Designing an antibody against the ubiquitin-like domain of DSK2b

The starting design is an antibody Fv that sits across a sheet face and the neighboring loops of its target, the ubiquitin-like domain of Arabidopsis thaliana DSK2b. All structures here are computed, and so is every judgment that a mutation helps, hurts or preserves binding.

Target: VAVNIRCSNGTKFSVKTSLDSTVESFKELVAQSSDVPANQQRLIYKGRILKDDQTLLSYGLQADHTIHMVRGSAPS

Starting design: VH: QVQLVQSGAEVKKPGSSVKVSCRASGGSFSDNLLSWVRQAPGQGLEWMGGIVPAVGFLHYAQKFQGRVTITADASTSTAYMELSSLRSEDTAVYYCARRRDFKPGLPGELPYGFAYWGQGTLVTVSS VL: AIRMTQSPSSVSASVGDRVTITCRASQSISSYLAWYQQKPGKAPKLLIYSASSLQSGVPSRFSGSGSGTDFTLTISSLQPEDFATYYCQQDDDLPWTFGPGTKVDIK

The predicted pose of the binder on its target:
């Protein structure tokens, strides 16, 4: 399914993924369409932080919905 | 059960700023969006913006962009909303609000709607 | 931003009446719609979330229906304590937005 990403700087793009994917795997796909490495991505869906070890489906994500991205400065 | 307690009423002059606090107890403060909603006398509800404290996610409604600053202090579980360049039309009750806590893996318990509201803070802007 | 409208803007009704309030979104919001009751001087109270789910502690005379763009709040038998203003709110996409409200007056 297609999922929209909206960055805090206003940039937006779409990523195709399976909703059964983990957030961790999804961040790798987002990194392919963004200059933000997976370990610096902070993803928010409907005001909730998406945690790496959960699936997208467990947050109720639906096709064509928007995930917001904030760039973190966490040491990797 | 979440409780939200806001700072007291304020009277401000045009051109000044106001900073309203919202202290949360119970539930998860850092992981969920805390929102600010205002209501002018006799008017409807307006969502102003919100913050997810753990990651610093901020979203402002376009109407308030440039004048509103929302911050949070996780160590005290307190959020702040500062509105600058006040005008008489900014006279309103300002609420903080948030959703119920949400556990991943339970799709039927998605955290929709603002279940928790602060008591409101009246800000009066008059010359 | 997703625009929300409500109809009617006000209604006067008698105790025991069935009252229906409608809400329309400018685009599909699936079922991401909440209903609130607000009495003068008080914070809003969540009645319905996810279009049709009754919040804990809310009387069963309140019900919600609809999906997509058109939503309805129904009070099956109006009680004196239901004098209030009712707001819909979408939480499908940020910024979240409220309808303009429907005032319910008891005759």
């Amino acid at each position: 399914v297609a999922v929209n990403i909206r960055c805090s700087n206003g940039t937006k793009f779409s990523v195709k993924t399976s909703l059964d994917s983990t957030v961790e795997s999804f961040k790798e796909l987002v990194a392919q369409s963004s200059d933000v490495p997976a370990n610096q991505q902070r993803l928010i869906y409907k005001g909730r932080i998406l945690k790496d070890d959960q699936t997208l489906l467990s947050y109720g994500l639906q096709a064509d919905h928007t995930i917001h991205m904030v760039r973190g400065s966490a040491p990797s | 059960q979440v409780q939200l307690v806001q700072s007291g009423a304020e009277v401000k002059k045009p051109g000044s700023s106001v900073k309203v606090s919202c202290r949360a107890s119970g539930g998860s403060f850092s992981d969920n969006l805390l929102s600010w909603v205002r209501q002018a006398p006799g008017q409807g509800l307006e969502w102003m913006g919100g913050i997810v404290p753990a990651v610093g996610f901020l979203h402002y409604a376009q109407k308030f962009q440039g004048r509103v600053t929302i911050t949070a202090d996780a160590s005290t579980s307190t959020a702040y909303m500062e509105l600058s360049s006040l005008r008489s039309e900014d006279t309103a009750v300002y609420y903080c609000a948030r959703r119920r806590d949400f556990k991943p893996g339970l799709p039927g318990e998605l955290p929709y709607g603002f279940a928790y509201w602060g008591q409101g803070t009246l800000v009066t802007v008059s010359s | 931003a997703i625009r929300m409208t409500q109809s009617p803007s006000s209604v006067s009704a008698s105790v025991g009446d069935r009252v229906t309030i409608t809400c329309r979104a400018s685009q599909s919001i699936s079922s991401y719609l909440a209903w609130y009751q607000q009495k003068p001087g008080k914070a809003p109270k969540l009645l319905i979330y996810s279009a049709s789910s009754l919040q804990s502690g809310v009387p069963s005379r309140f019900s919600g229906s609809g999906s997509g763009t058109d939503f309805t709040l129904t009070i099956s038998s109006l009680q004196p304590e239901d004098f209030a203003t009712y707001y819909c709110q979408q939480d499908d996409d940020l910024p979240w937005t409220f309808g303009p409200g429907t005032k319910v007056d008891i005759k």

Numbering is sequential along each chain. Antibody residues are marked heavy or light; unmarked residues are the target's. Heavy CDR-H2 covers the hydrophobic patch around I44, I49 and V70, heavy CDR-H3 runs past R48 and Y59, and the light chain surrounds K46.

We begin with heavy L33M, heavy A54G and light Y32F. The leucine holds G47, the alanine grazes I49, and the tyrosine lies against K46, Q62 and H65, hydrogen-bonding to Q62. Following these mutations, the complex shows improved predicted binding, and this becomes the working design. Light F32 keeps the packing without the bond, so the hydroxyl seems dispensable, but the contacts do not explain the gain.

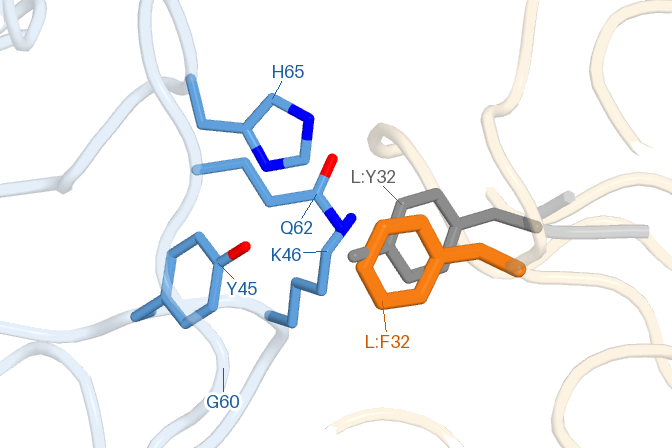
Light Y32F near K46, Q62 and H65, with the old side chain gray, the new one orange and target residues blue. Each close-up shows one of several predicted models, with close polar atoms joined by dashes; the discussion ignores those that don't recur across predictions.

Step 2 combines heavy N32H, F57A and Y112R with light F32M. The asparagine skims G47 and R48, heavy F57 covers I44, H68 and V70, heavy Y112 meets K46 and the Y59 backbone, and light F32 lies by K46, Q62 and H65. Swapped into the working design, they sharply impair predicted binding. The histidine bonds to R48, but the three former aromatic positions lose nearly all contact, the probable cause.

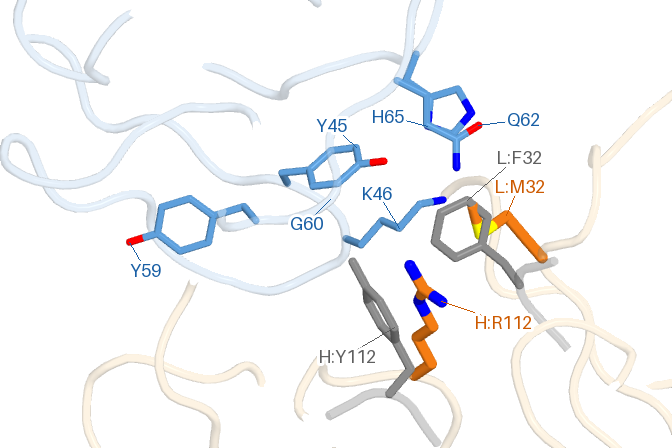
Light F32M and heavy Y112R near K46, Y59 and Q62.

Step 3 tries heavy R99Q, R100E and G105P. Heavy R99 bonds to the K46 backbone close to positively charged R48, heavy R100 binds R48 through its backbone, and the glycine brushes S58. With these mutations, the modelled complex holds about as before. Both bonds survive and the repulsion disappears, while the proline makes no steady contact. The set is not kept.

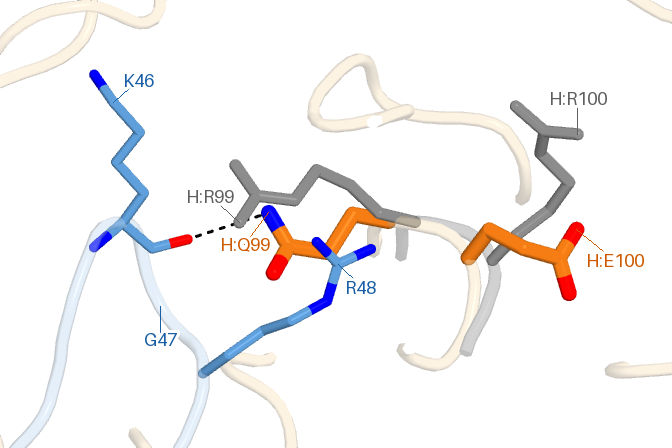
Heavy R99Q and R100E beside K46, G47 and R48.

Step 4 makes heavy R100Y, heavy P111D and light D92H. The first two sites adjoin R48, while the aspartate forms a salt bridge and a backbone bond with K46. Following the exchange, predicted binding is essentially unchanged. Both backbone bonds persist, and the histidine's bond to H65 may offset the lost salt bridge.

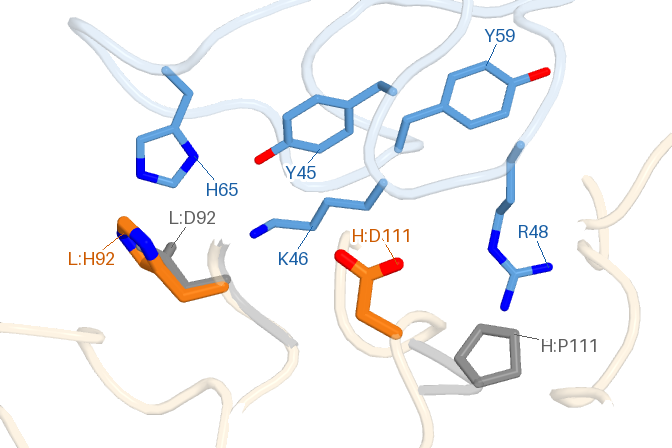
Light D92H and heavy P111D near K46, R48 and H65.

Step 5 revisits heavy R99Q and R100E, by K46 and R48, adding heavy L106T and G113A at sites with no steady contact. Introduced together, they boost predicted binding and give the new working design. As in step 3, the repulsion goes and heavy Y112 gains Y45 and R48. The different result therefore points to the accompanying mutations, which stay off the target and may shape the loop.

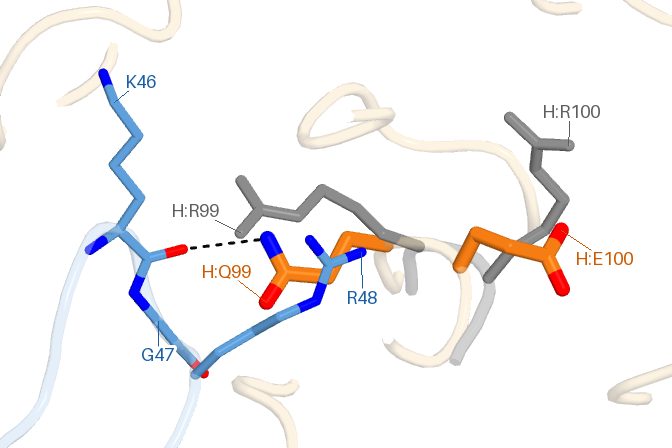
Heavy R99Q and R100E with K46, G47 and R48.

Step 6 brings heavy D101S and L110F with light F32W and L94N. The old residues respectively graze R48, rest on Y59, cover K46, Q62 and H65, and graze H68. Owing to these mutations, the modelled complex weakens. Both larger rings reach G60 and the tryptophan bonds to Q62, although heavy D31 loses its backbone bond to I49. Added contact need not mean better fit.

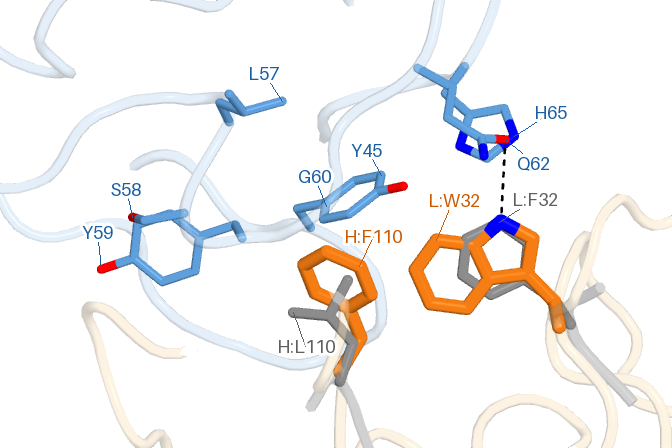
Light F32W and heavy L110F near Y59, G60 and Q62.

Step 7 tests heavy S30N, L34M and E109D, where only the serine even brushes the target, at I49. Following these mutations, predicted binding is much the same. So are the contacts, as suits conservative changes outside the core interface.

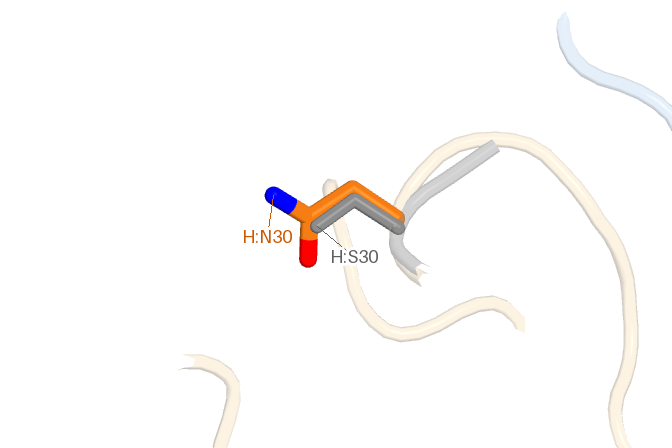
Heavy S30N, with no target residue near enough to draw.

Step 8 makes heavy S30A, D31E and V52I with light D92S. The serine brushes I49, heavy D31 binds the I49 backbone and pairs with K51, the valine covers G47 and I49, and light D92 binds K46 and H65. In the working design, these leave predicted binding about level. The glutamate keeps the salt bridge, the isoleucine reaches I44, and light D91 takes over pairing with K46, perhaps compensating.

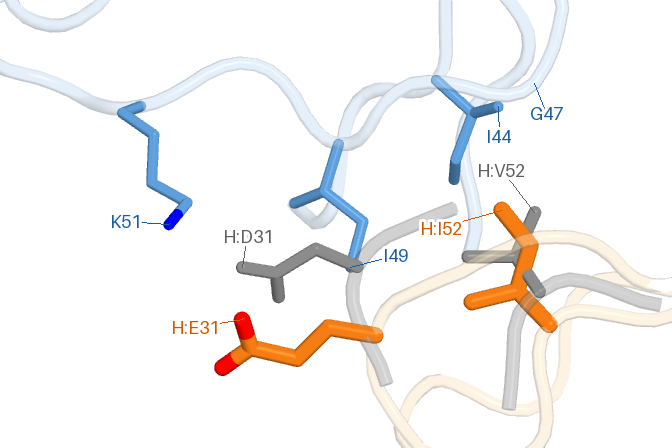
Heavy V52I and D31E near I44, I49 and K51.

Step 9 combines heavy M33Y, heavy F102I and light D92W. The methionine sits on G47, the phenylalanine spans R48, Q54, S58 and Y59, and the aspartate holds K46 and H65. Owing to these mutations, the complex is predicted to weaken greatly. No reliable pose emerges, so crowding by the new rings near K46 and G47 is only a guess.

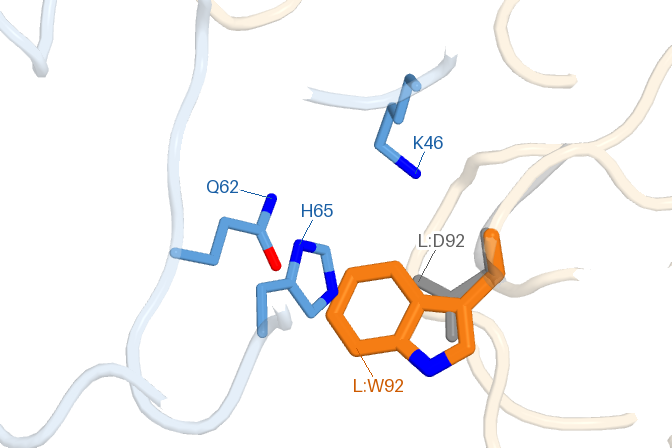
Light D92W near K46, Q62 and H65, laid onto the earlier design's pose.

Step 10 tries heavy S30V, N32G, F102Y and Y112L. The serine brushes I49, the asparagine bonds to R48, the phenylalanine spans R48 to Y59, and the tyrosine contacts Y45, K46, R48 and Y59. Following these mutations, predicted binding falls steeply. The asparagine's bond vanishes, heavy Y102 loses Q54 and S58, and the leucine retains only K46, probably leaving the target's loop poorly supported.

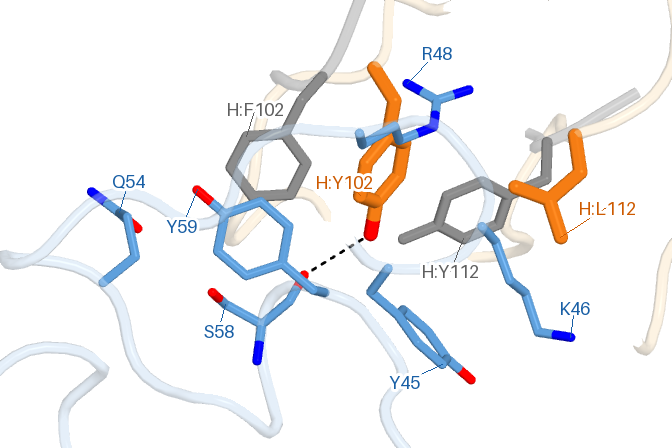
Heavy F102Y and Y112L near K46, R48 and Y59.

Step 11 joins heavy F102N, at the ring spanning R48 to Y59, with light S30N and D93G, where the serine bonds to Q62 and the aspartate skims K46. Swapped in, they hardly alter predicted binding. Heavy N102 keeps only R48, and heavy D31 loses its bonds to I49 and K51, suggesting these contacts are not essential.

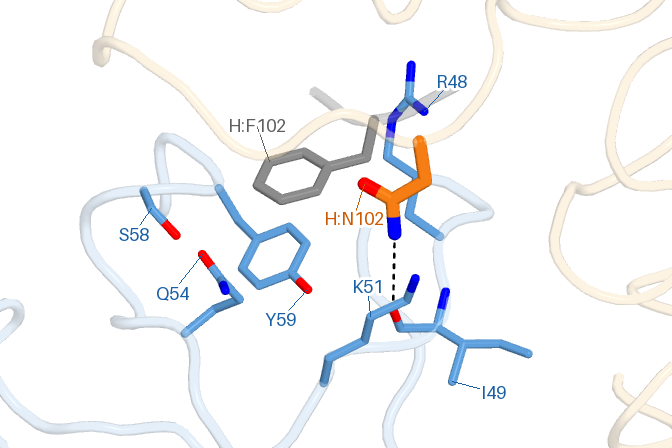
Heavy F102N near R48, Q54, S58 and Y59.

Step 12 repeats heavy F102N with heavy D31Y and V55F. The aspartate binds I49 and K51, and the valine rests on R42, I44 and I49. With this set, the modelled complex weakens. The tyrosine gives up the salt bridge, while heavy F55 and N102 add bonds to R42 and R48. Since step 11 tolerates losing that bridge, the added bulk is a plausible culprit.

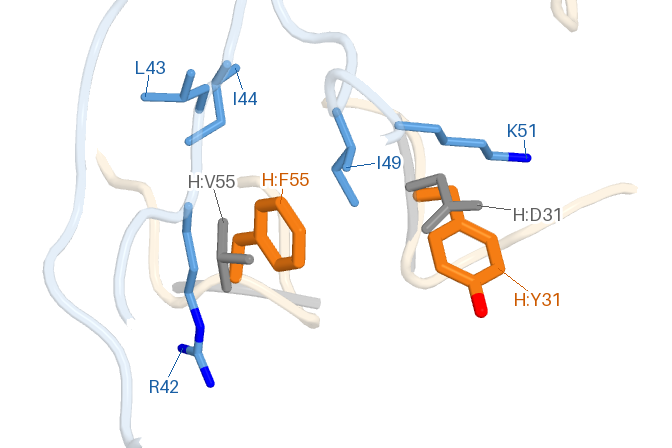
Heavy V55F and D31Y near R42, I44, I49 and K51.

Step 13 makes heavy F57Y, P111T and Y112W with light F32Y. Heavy F57 covers I44, H68 and V70, the proline's backbone binds R48, and the other two rings flank K46. Following these mutations, predicted binding is impaired. Heavy Y57 bonds to H68 but leaves V70, the tryptophan loses the Y59 bond, and light Y32 barely reaches the target. Ring shape apparently matters.

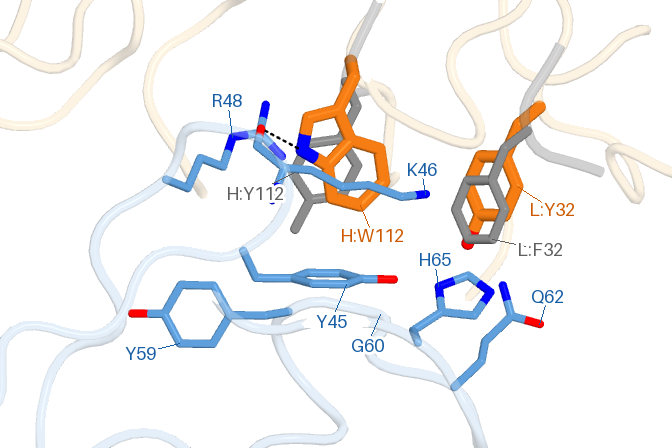
Heavy Y112W and light F32Y near K46, Y59 and Q62.

Step 14 restores three starting residues through heavy M33L, heavy Q99R and light F32Y, at sites touching G47, the K46 backbone and the K46, Q62 and H65 surface. Placed in the working design, they severely reduce predicted binding. Positive charge returns beside R48, and the tyrosine trades Q62 for a bond to G60. Repulsion may contribute, though removing it brings no clear gain in step 3.

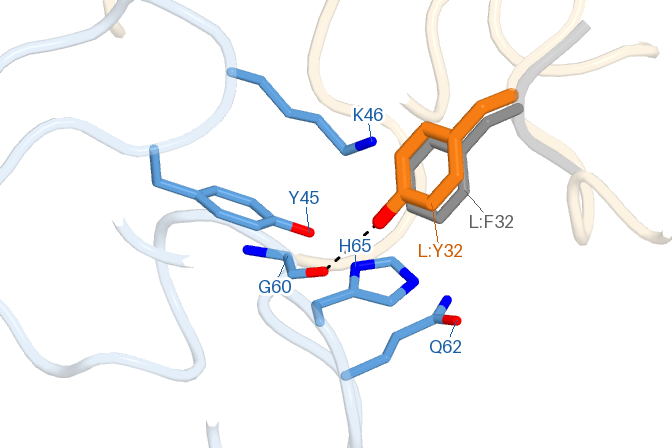
Light F32Y near K46, G60, Q62 and H65.

Step 15 tests heavy S30G, V52L, F57Y and D101E. The serine and aspartate graze I49 and R48, while the valine and phenylalanine cover the hydrophobic patch. Owing to these mutations, the modelled complex weakens. The leucine trades G47 for I44, and the tyrosine again bonds to H68. Its hydroxyl may suit this greasy surface poorly.

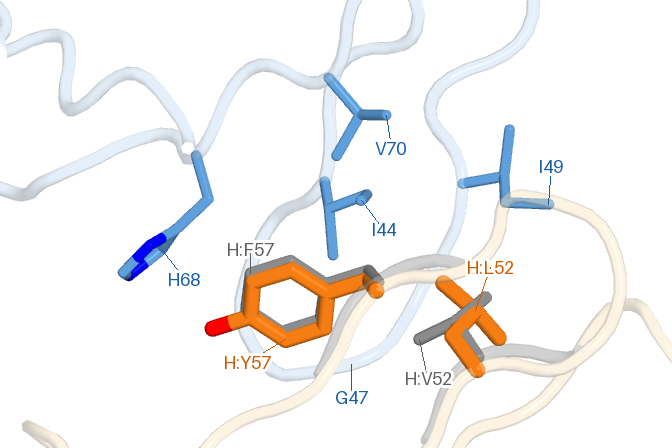
Heavy F57Y and V52L near I44, G47, H68 and V70.

Step 16 combines heavy F57Y and Y112A with light S30P and F32L, replacing the ring over I44, both rings flanking K46 and the serine bonded to Q62. Following these mutations, predicted binding is far poorer. Heavy Y57 keeps its packing, but the proline loses Q62 and the alanine and leucine scarcely reach K46, probably leaving that lysine uncovered.

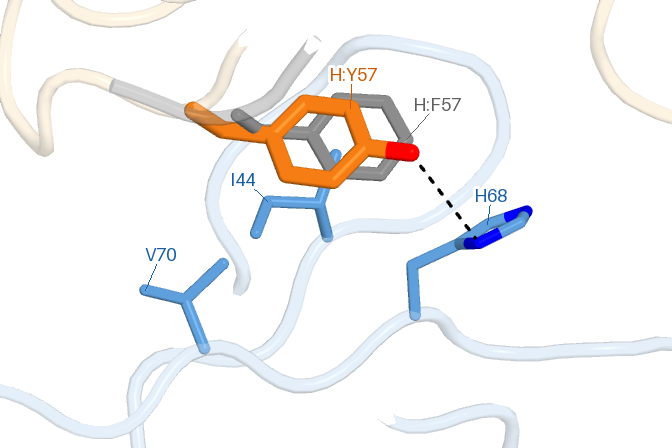
Heavy F57Y against I44, H68 and V70.

Step 17 makes heavy S30I, Q99N and D101Y with light F32W. The serine and aspartate graze I49 and R48, the glutamine binds the K46 backbone, and the ring covers K46, Q62 and H65. Swapped in, they strongly impair predicted binding. The asparagine, probably too short, loses the K46 bond, and the tryptophan bonds to Q62 but leaves H65.

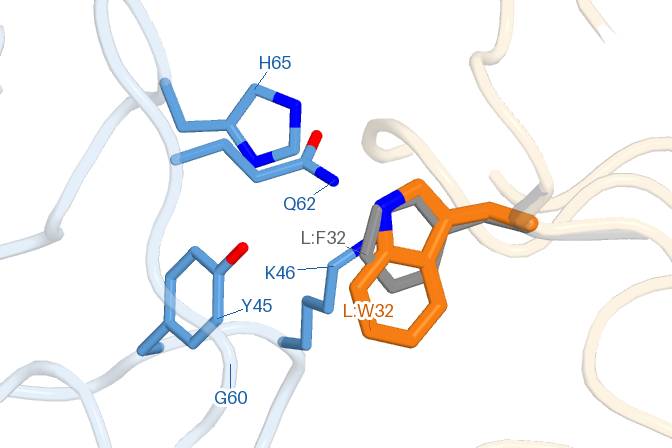
Light F32W near K46, Q62 and H65.

Step 18 tries heavy D31S, F57I and D101E, at sites contacting I49 and K51, the patch of I44, H68 and V70, and the edge of R48. Owing to these mutations, the modelled complex weakens greatly. The serine loses the salt bridge and the isoleucine has no steady contact, though heavy L58 moves onto I44 and H68. Losing the ring is the likeliest cause.

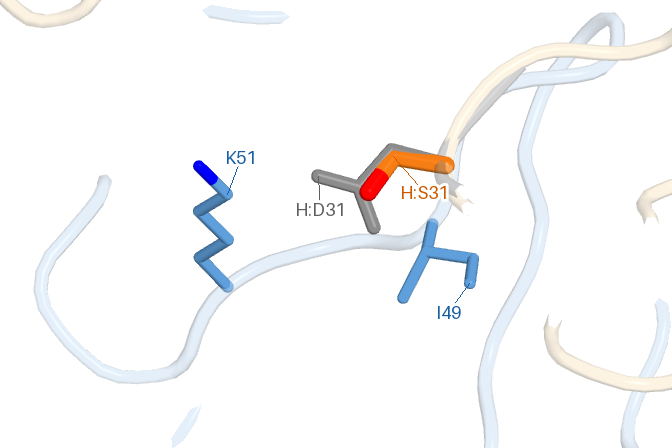
Heavy D31S near I49 and K51.

The best design is therefore that of step 5, carrying heavy L33M, A54G, R99Q, R100E, L106T and G113A with light Y32F. It has a confidently modelled interface and is predicted to bind far better than the start.

Final design: VH: QVQLVQSGAEVKKPGSSVKVSCRASGGSFSDNMLSWVRQAPGQGLEWMGGIVPGVGFLHYAQKFQGRVTITADASTSTAYMELSSLRSEDTAVYYCARQEDFKPGTPGELPYAFAYWGQGTLVTVSS VL: AIRMTQSPSSVSASVGDRVTITCRASQSISSFLAWYQQKPGKAPKLLIYSASSLQSGVPSRFSGSGSGTDFTLTISSLQPEDFATYYCQQDDDLPWTFGPGTKVDIK

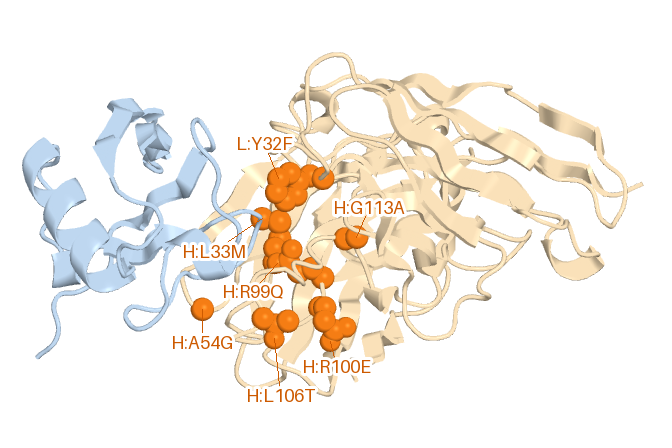
The final complex, target pale blue and binder pale orange, with side chains that differ from the start as orange spheres.

No mutation is tested alone, so the lessons rest on recurring patterns. The predictions favor phenylalanine at heavy 57 over I44, H68 and V70, with compact hydrophobic residues at heavy 52 and 55. Around K46 they favor tyrosine at heavy 112, phenylalanine at light 32 and an acidic partner at light 91 or 92. Beside G47 and R48 they favor methionine at heavy 33 and glutamine at heavy 99, neutral yet long enough to reach the K46 backbone. Heavy 30, 100 and 102 tolerate some variation. What the predictions discourage is shrinking the three key rings, enlarging them for an extra hydrogen bond, or adding bulky aromatics at heavy 31, 33 and 55.